# Interface edits in a minibinder against a tetratricopeptide repeat protein

The target was a tetratricopeptide repeat-containing protein from unclassified Atribacterota.

Target sequence: MGTLYNELGKHDEALKCQEEALEISKKFKDEQAMANGLTNIGIIYTDSGKPEEALKLFQEALEINKKNKYQEGIANVFNNIGLAHSKLRETDQALNYYEKALKINKKIGYKEGVATNLGNIGLIYITLGKSEEALKYYQEALEVFIHMNAEPRIEILLKLIKIIEEEKKEK

Starting binder sequence: RRELRRLFKSIFRIIRGGDGDYRTAEKAVDALEELRELEKDSDSDDDDKEAIDALLKLILRLFIAYQR

Computed backbone of the complex, before any changes:
Amino acid sequence: MGTLYNELGKHDEALKCQEEALEISKKFKDEQAMANGLTNIGIIYTDSGKPEEALKLFQEALEINKKNKYQEGIANVFNNIGLAHSKLRETDQALNYYEKALKINKKIGYKEGVATNLGNIGLIYITLGKSEEALKYYQEALEVFIHMNAEPRIEILLKLIKIIEEEKKEK
Amino acid sequence: RRELRRLFKSIFRIIRGGDGDYRTAEKAVDALEELRELEKDSDSDDDDKEAIDALLKLILRLFIAYQR
Repeated sequence: MGTLYNELGKHDEALKCQEEALEISKKFKDEQAMANGLTNIGIIYTDSGKPEEALKLFQEALEINKKNKYQEGIANVFNNIGLAHSKLRETDQALNYYEKALKINKKIGYKEGVATNLGNIGLIYITLGKSEEALKYYQEALEVFIHMNAEPRIEILLKLIKIIEEEKKEK
Repeated sequence: RRELRRLFKSIFRIIRGGDGDYRTAEKAVDALEELRELEKDSDSDDDDKEAIDALLKLILRLFIAYQR
């Protein structure tokens, strides 16, 4: 798998692979694999400029994960729905779905997911020029990394917070 | 100004060459800090400031905020 910058030339190959895997999972009625496949295809659509088509696939994955009460999967799909709405510049919808994912991830104790959701919320506020609000979310993510003893991520996030604070002062 | 463009290229190489691990993120953030210091000390313009802001958003997206 290449880097993010190589994905354009490989979206068709990745999509074909995922569609084949999805067909196999449907044949054997492996519902977790089906939901994962739909989610992965939806991510490819989001990254290739087709977020509205991605939302249809995410809704299918969400229904499967809800049926099976797979909370981590539900939160993951909510996060990806939020990313698709962000690509559509539907900021209120994006925030709503990120917050739904955050609530689940906190409830189940999935700290990696909590940090991801907080980071996505913070990025929306950075993009809106609301650095003060963004800092609140990044400071909460910092506390999550501290609880995880994730020293390299703690150092990285501290530096990013400092940069955001300096840009706020320059305004 | 030539130094700013070299540092931009270095940051993109770091991001493109990495798999989103913390070591790649640390290098990208350190390079961004150097870029901001050069921007303050050099005869920079609004395009340089916008490029630096775009790099901050890219680093935040790729290393703190992304899913998977």

All structures and binding outcomes described here were computed, not measured in experiments.

## 1. L32I and R61K

Together, L32I and R61K were predicted to diminish binding sharply. In the starting binder, Leu32 on helix 2 lay against target Ile163, while Arg61 on helix 3 rested on target Leu123, near the like charge of target Lys87. Although both edits were conservative, the variant could not be placed reliably, and this step did not separate their effects. The starting design remained the current lead.

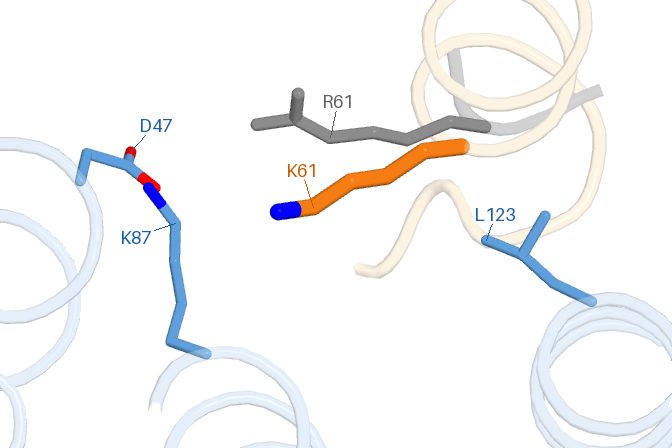
Binder edit R61K, with the old side chain in gray, the new one in orange, and target Asp47, Lys87 and Leu123 in blue. Here and below, any dashes link polar atoms that lie close in one sampled model; the text follows the consensus of the predictions, so the two can differ.

## 2. K40P and L60V

The variant with K40P and L60V was a far poorer predicted binder and was dropped. Binder Lys40 had only grazed target Glu166 and Glu170, but binder Leu60, on helix 3, had nestled among target Leu123, Ile126, Tyr138, Leu160 and Ile164. No dependable complex emerged. The shorter valine may have underfilled that hydrophobic patch, and proline may have distorted helix 2.

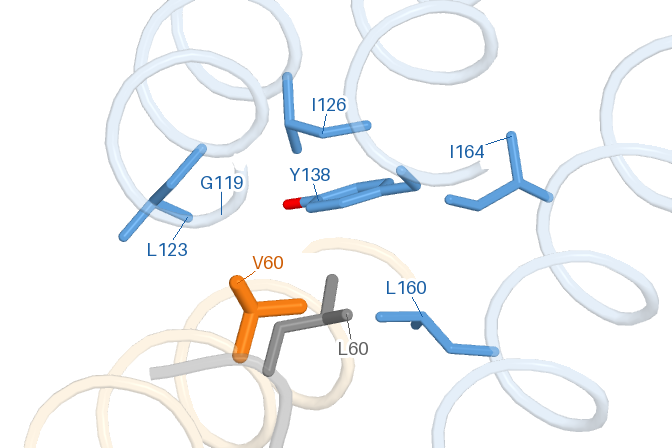
Binder edit L60V among target Leu123, Ile126, Tyr138, Leu160 and Ile164.

## 3. F12V and R36L

F12V with R36L left predicted binding about the same, and neither edit was kept. Binder position 12, on helix 1, made no lasting target contact with either side chain. On binder helix 2, Leu36 preserved the contact that arginine had made with target Ile163 but gave up the salt bridges to target Glu166, Glu167 and Glu170. Those charge pairs therefore appeared dispensable in this setting.

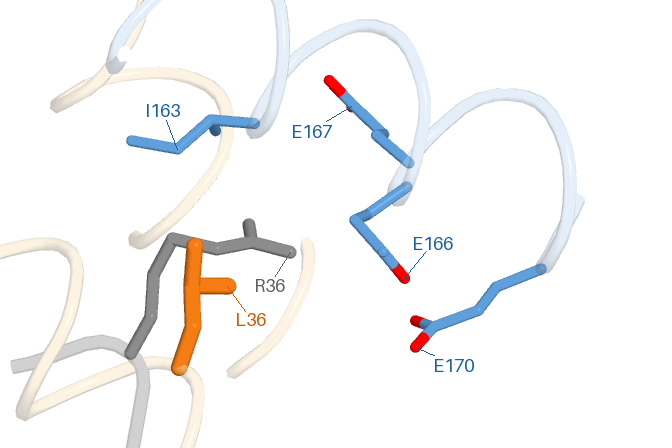
Binder edit R36L beside target Ile163, Glu166, Glu167 and Glu170.

## 4. E26F and L60V

Combining E26F with L60V was predicted to diminish binding greatly, so the current lead stood. Binder Glu26, on helix 2, had touched target Ile156 near the like-charged target Glu155, and binder Leu60 had filled the patch around target Tyr138. The variant's placement was uncertain. A second large loss involving L60V cast suspicion on shortening that leucine, although the edit was never tested alone.

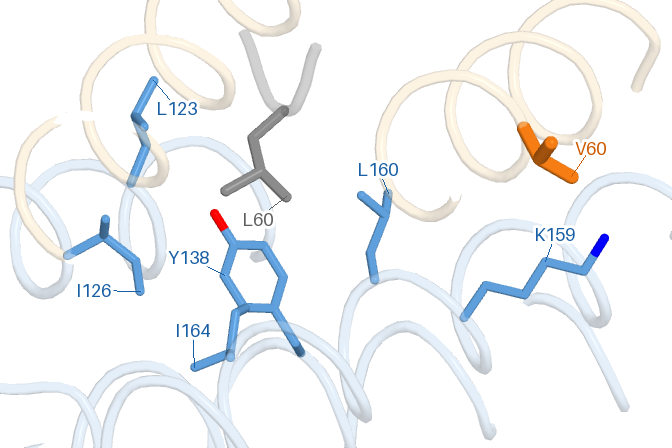
Binder edit L60V, overlaid on the earlier design's pose, with target Leu123, Ile126, Tyr138, Leu160 and Ile164.

## 5. D53H

The single edit D53H was predicted to boost binding. Binder Asp53, on helix 3, had held a negative charge close to target Glu167, whereas histidine lay against that glutamate and formed a hydrogen bond with it. The gain probably came from exchanging charge repulsion for a compatible polar contact. This variant became the current lead.

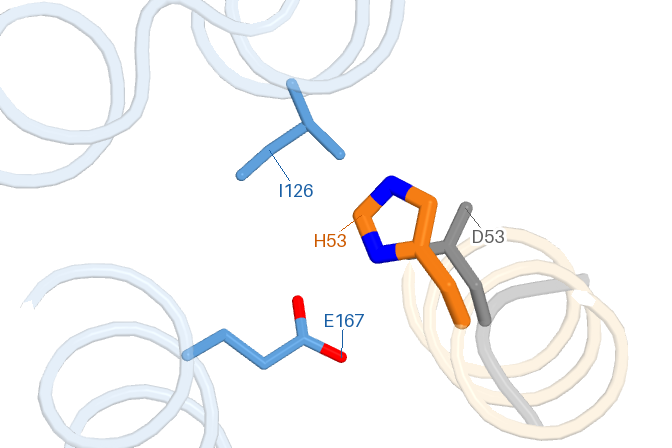
Binder edit D53H with target Ile126 and Glu167.

## 6. R36P and A65V

R36P and A65V produced a much poorer predicted binder and were discarded. Binder Arg36 had contacted target Ile163 and paired with target Glu166, Glu167 and Glu170, while binder Ala65, on helix 3, had sat against target Gly119 and Asn120. The new contacts could not be established. Because leucine had been tolerated at position 36, disruption of helix 2 by proline seemed a likelier cause than the missing salt bridges, though A65V may have contributed.

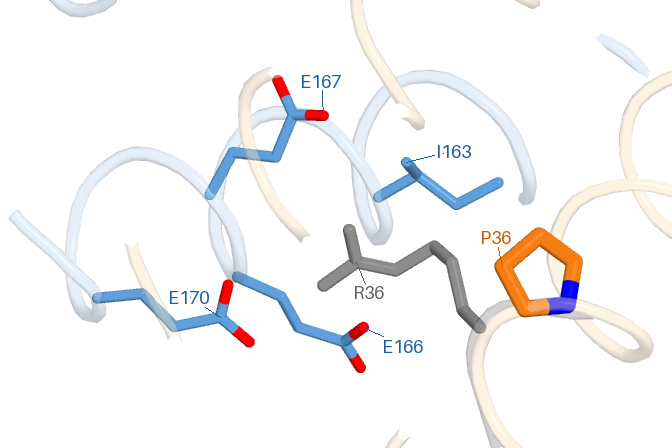
Binder edit R36P, overlaid on the earlier design's pose, with target Ile163, Glu166, Glu167 and Glu170.

## 7. R61K

On its own, R61K made no appreciable difference to predicted binding and was not retained. Lysine kept the contact that binder Arg61 had made with target Leu123, although it approached the positive charge of target Lys87. This tolerance pointed to L32I as the likelier source of the loss in step 1, with the caveat that the binder now also carried His53.

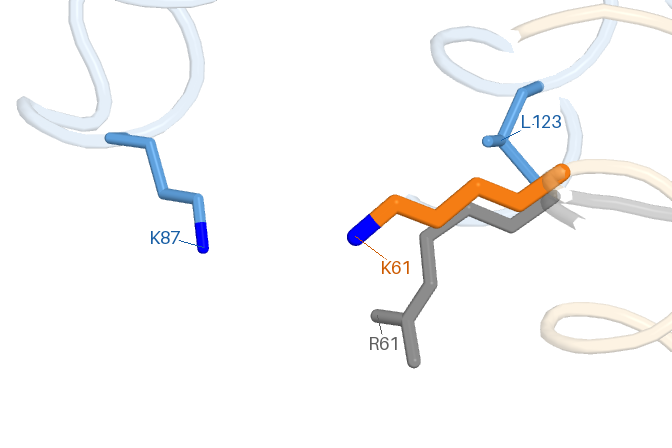
Binder edit R61K near target Lys87 and Leu123.

## 8. E26G and L32V

E26G and L32V were together predicted to diminish binding severely, leaving the current lead in place. Binder Glu26 had been near target Glu155, and binder Leu32 had leaned on target Ile163. The variant had no trustworthy bound arrangement. Glycine and valine both favor helices less than the residues they replaced, so helix 2 may have been weakened, and valine may also have fallen short of target Ile163.

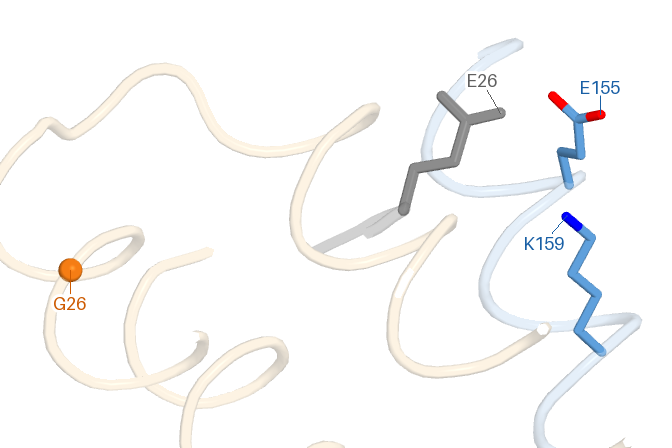
Binder edit E26G, overlaid on the earlier design's pose, with target Glu155 and Lys159.

## 9. E33Q and Y66M

With E33Q and Y66M, the design was a better predicted binder and became the current lead. On binder helix 2, Glu33 had rested on target Lys159, whereas Gln33 formed a hydrogen bond with target Glu166. In the binder's terminal loop, Tyr66 had touched target Leu83, but Met66 found no consistent partner. Elsewhere, binder Glu26 gained a salt bridge to target Lys159, and binder Ile64 reached target Thr116. A neutral amide plausibly suited the acidic stretch around target Glu166 better than a carboxylate did, but neither edit could be credited separately.

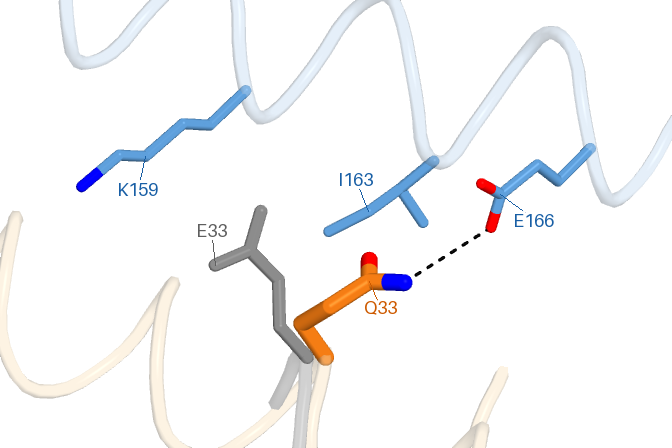
Binder edit E33Q with target Lys159, Ile163 and Glu166.

## 10. E26N and R68D

The pair E26N and R68D gave a far poorer predicted binder, which was set aside. Binder Glu26 had contacted target Ile156 and formed a salt bridge with target Lys159, despite lying near target Glu155. Binder Arg68, in the terminal loop, had only brushed target Thr116. The variant could not be positioned with confidence, and the old contacts did not explain so large a loss.

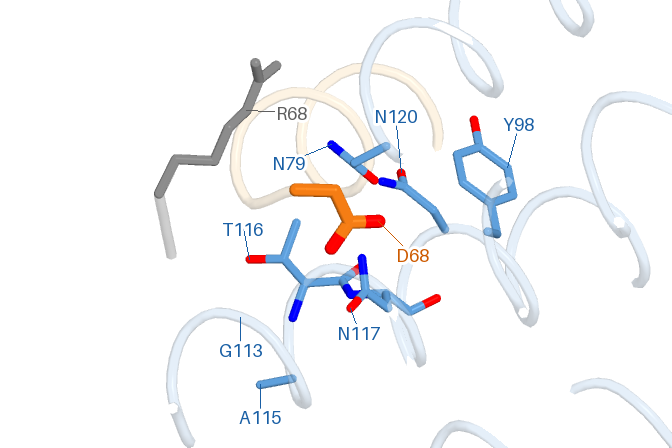
Binder edit R68D, overlaid on the earlier design's pose, with target residues including Asn79, Tyr98, Thr116 and Asn120.

## 11. Y22H and D30R

Introducing Y22H and D30R was predicted to diminish binding substantially, and neither edit was carried forward. On binder helix 2, Tyr22 had covered target Pro152, Arg153 and Ile156, and Asp30 had formed a salt bridge with target Lys159. No reliable complex was obtained. Reversing the charge opposite that lysine could have turned attraction into repulsion, although an effect of the histidine could not be excluded.

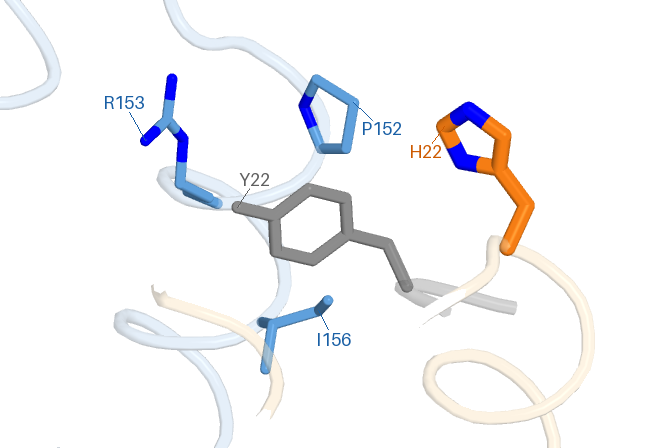
Binder edit Y22H, overlaid on the earlier design's pose, with target Pro152, Arg153 and Ile156.

## 12. L32H and Q67K

The design carrying L32H and Q67K was a much poorer predicted binder than the current lead, which was retained. Binder Leu32 had met target Ile163, while Gln67 in the binder loop had touched target Phe145 and hydrogen-bonded to target Arg153. The new interface was unresolved. Either edit could have been costly, since histidine brought polarity to a hydrophobic contact and lysine brought positive charge toward an arginine.

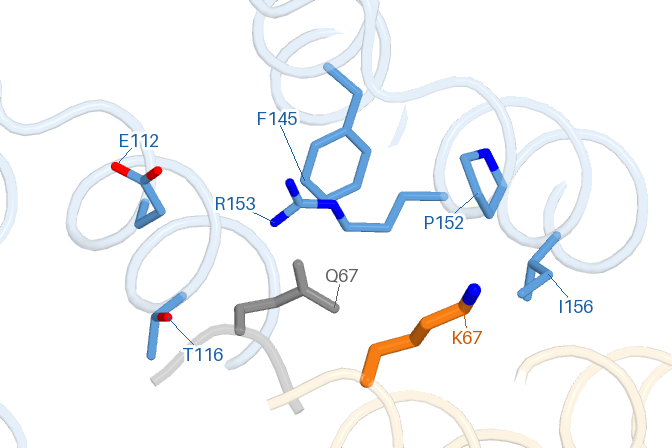
Binder edit Q67K, overlaid on the earlier design's pose, with target Phe145, Pro152, Arg153 and Ile156.

## 13. E26N and A65N

E26N, this time paired with A65N, was predicted to boost binding, and both edits entered the current lead. Binder Asn26 stayed against target Ile156, replaced the salt bridge to target Lys159 with a hydrogen bond, and no longer presented a negative charge to target Glu155. Binder position 65 had no stable target contact before or after. Binder Arg61 gained a hydrogen bond to target Asn120, while binder Ile64 lost touch with target Thr116. Relief of repulsion may have helped, but the opposite outcome in step 10 suggested that the accompanying edit mattered.

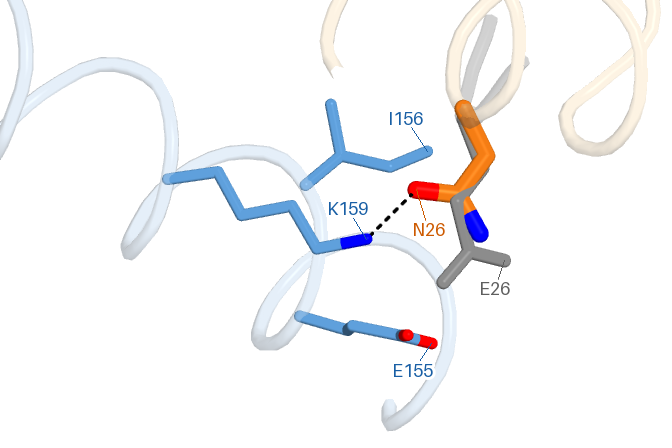
Binder edit E26N with target Glu155, Ile156 and Lys159.

## 14. F63E and I64V

F63E and I64V, neighbors on helix 3, made a poorer predicted binder and were not kept. Binder Phe63 had lain among target Phe145, Arg153, Ile156, Leu157 and Leu160. Glutamate formed a salt bridge and a backbone hydrogen bond with target Arg153 but lost target Ile156 and Leu157. Binder Val64 kept target Gly119 while losing the isoleucine's reach to target Asn120 and Leu123.

Nearby contacts also shifted: binder Ile59 and Met66 gained packing, binder Tyr22 and Gln33 lost hydrogen bonds, and binder Gln67 left target Phe145. The new polar contacts apparently did not compensate for reduced hydrophobic coverage at the edited positions.

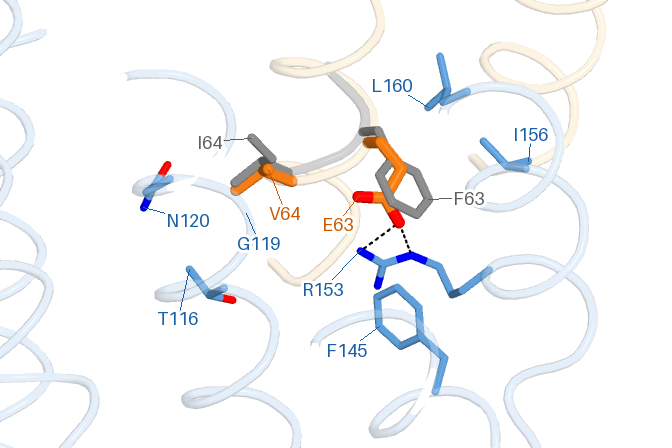
Binder edits F63E and I64V with target Gly119, Asn120, Phe145, Arg153, Ile156 and Leu160.

## 15. V29A and I64M

V29A with I64M was predicted to diminish binding, so the current lead was unchanged. On binder helix 2, Val29 had spanned target Lys159 and Leu160, but alanine reached only the lysine. Binder Met64 kept target Gly119, trading target Asn120 and Leu123 for target Phe145 and a backbone hydrogen bond to target Thr116. Despite some new contacts elsewhere, binder Leu60 lost target Ile126, and binder Gln33 and Lys40 lost polar links to target Glu166 and Glu170, respectively. A looser hydrophobic fit, arising from either edit, was a plausible cause.

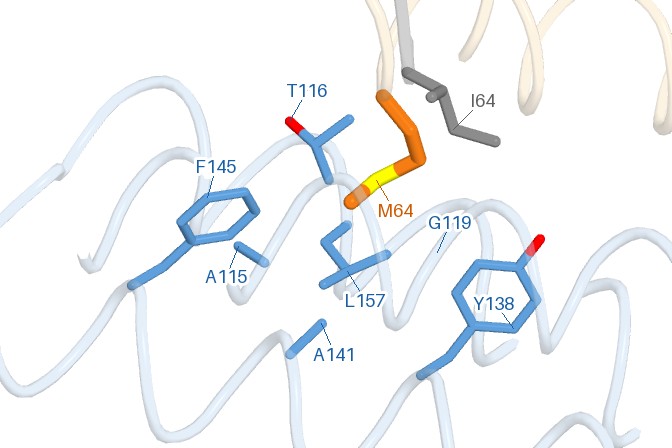
Binder edit I64M with target Thr116, Gly119, Tyr138, Phe145 and Leu157.

## 16. A25V and R68D

A25V and R68D yielded a better predicted binder, which became the current lead. On binder helix 2, Ala25 had scarcely reached target Ile156, whereas valine sat against it. Binder residue 68 exchanged arginine's hydrogen bond to target Asn80 for an aspartate salt bridge to target Arg153. Binder Met66 also settled against that arginine and made a backbone hydrogen bond with it. Binder Tyr22 left target Arg153 to hydrogen-bond with target Glu155, and binder Gln33 lost its bond to target Glu166.

Fuller packing and the new charge pair may both have helped. R68D had been part of the large loss in step 10, when the binder lacked Val25 and Asn65, so any benefit from it probably depended on context.

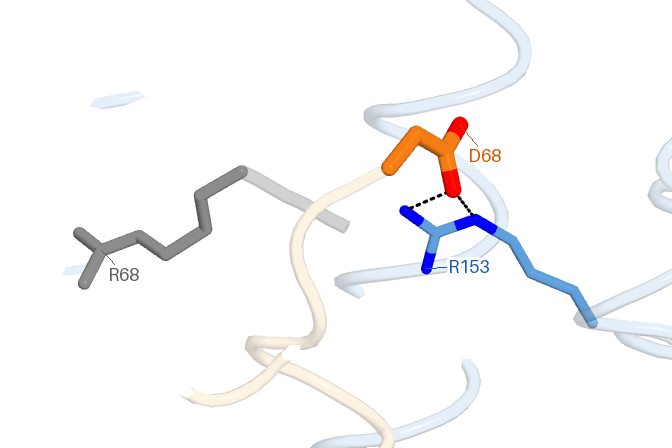
Binder edit R68D with target Arg153, the old binder overlaid on the new pose.

## 17. Y22A and R61K

After Y22A and R61K, predicted binding was essentially unchanged, and the edits were not adopted. Binder Ala22 only skimmed target Pro152 and Ile156 and lacked the tyrosine's hydrogen bond to target Glu155, which bonded to binder Asn26 instead. Binder Lys61 stayed on target Leu123 but lost the arginine's hydrogen bond to target Asn120. Neither the aromatic ring nor the lost bonds appeared essential.

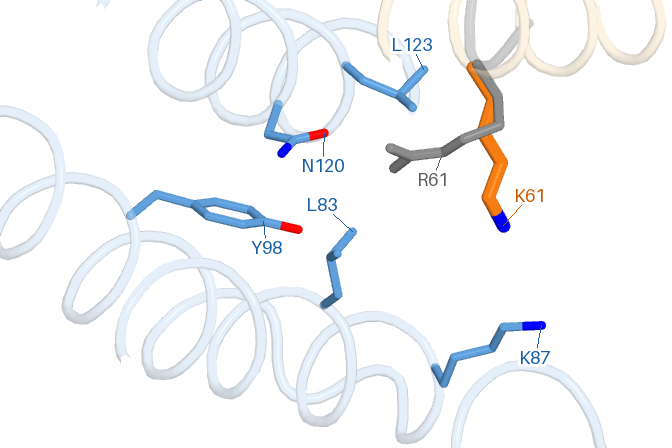
Binder edit R61K with target Leu83, Lys87, Tyr98, Asn120 and Leu123.

## The final design and what the predictions favored

The design from step 16 was the best overall. It carried A25V, E26N, E33Q, D53H, A65N, Y66M and R68D, had a confidently modelled interface, and was a far better predicted binder than the starting design.

Final binder sequence: RRELRRLFKSIFRIIRGGDGDYRTVNKAVDALQELRELEKDSDSDDDDKEAIHALLKLILRLFINMQD

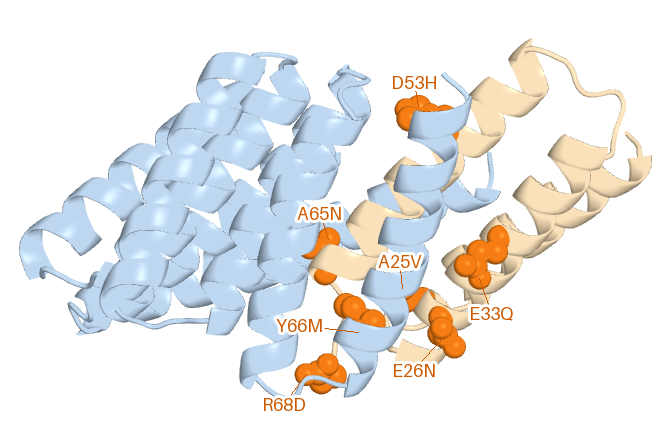
The whole final complex, with the target in pale blue, the binder in pale orange, and side chains that differ from the start as orange spheres.

The predictions favored a well-filled hydrophobic face across binder helices 2 and 3. On helix 2, Val25, Val29 and Leu32 followed target Ile156, Leu160 and Ile163. On helix 3, Leu56 met target Ile163, Leu60 filled the patch around target Tyr138, Phe63 covered target Phe145 and Leu157, and Ile64 lay over target Gly119 and Leu123.

Around that face, the predictions favored polar side chains that avoided repulsion from the target's glutamates. Binder His53 opposite target Glu167 was the only gain traced to a single edit. Neutral amides at binder positions 26 and 33, and binder Asp68 facing target Arg153, were supported only in combination with other edits. Binder Asp30 remained paired with target Lys159, while binder positions 22, 36 and 61 tolerated alanine, leucine and lysine, respectively.

The predictions disfavored variants that replaced binder Leu32, shortened binder Val29 or Leu60, altered binder Phe63 or Ile64, reversed the charge of binder Asp30, or put proline or glycine into helix 2. Each of these cautions came from paired edits, so the individual contributions remained inferred.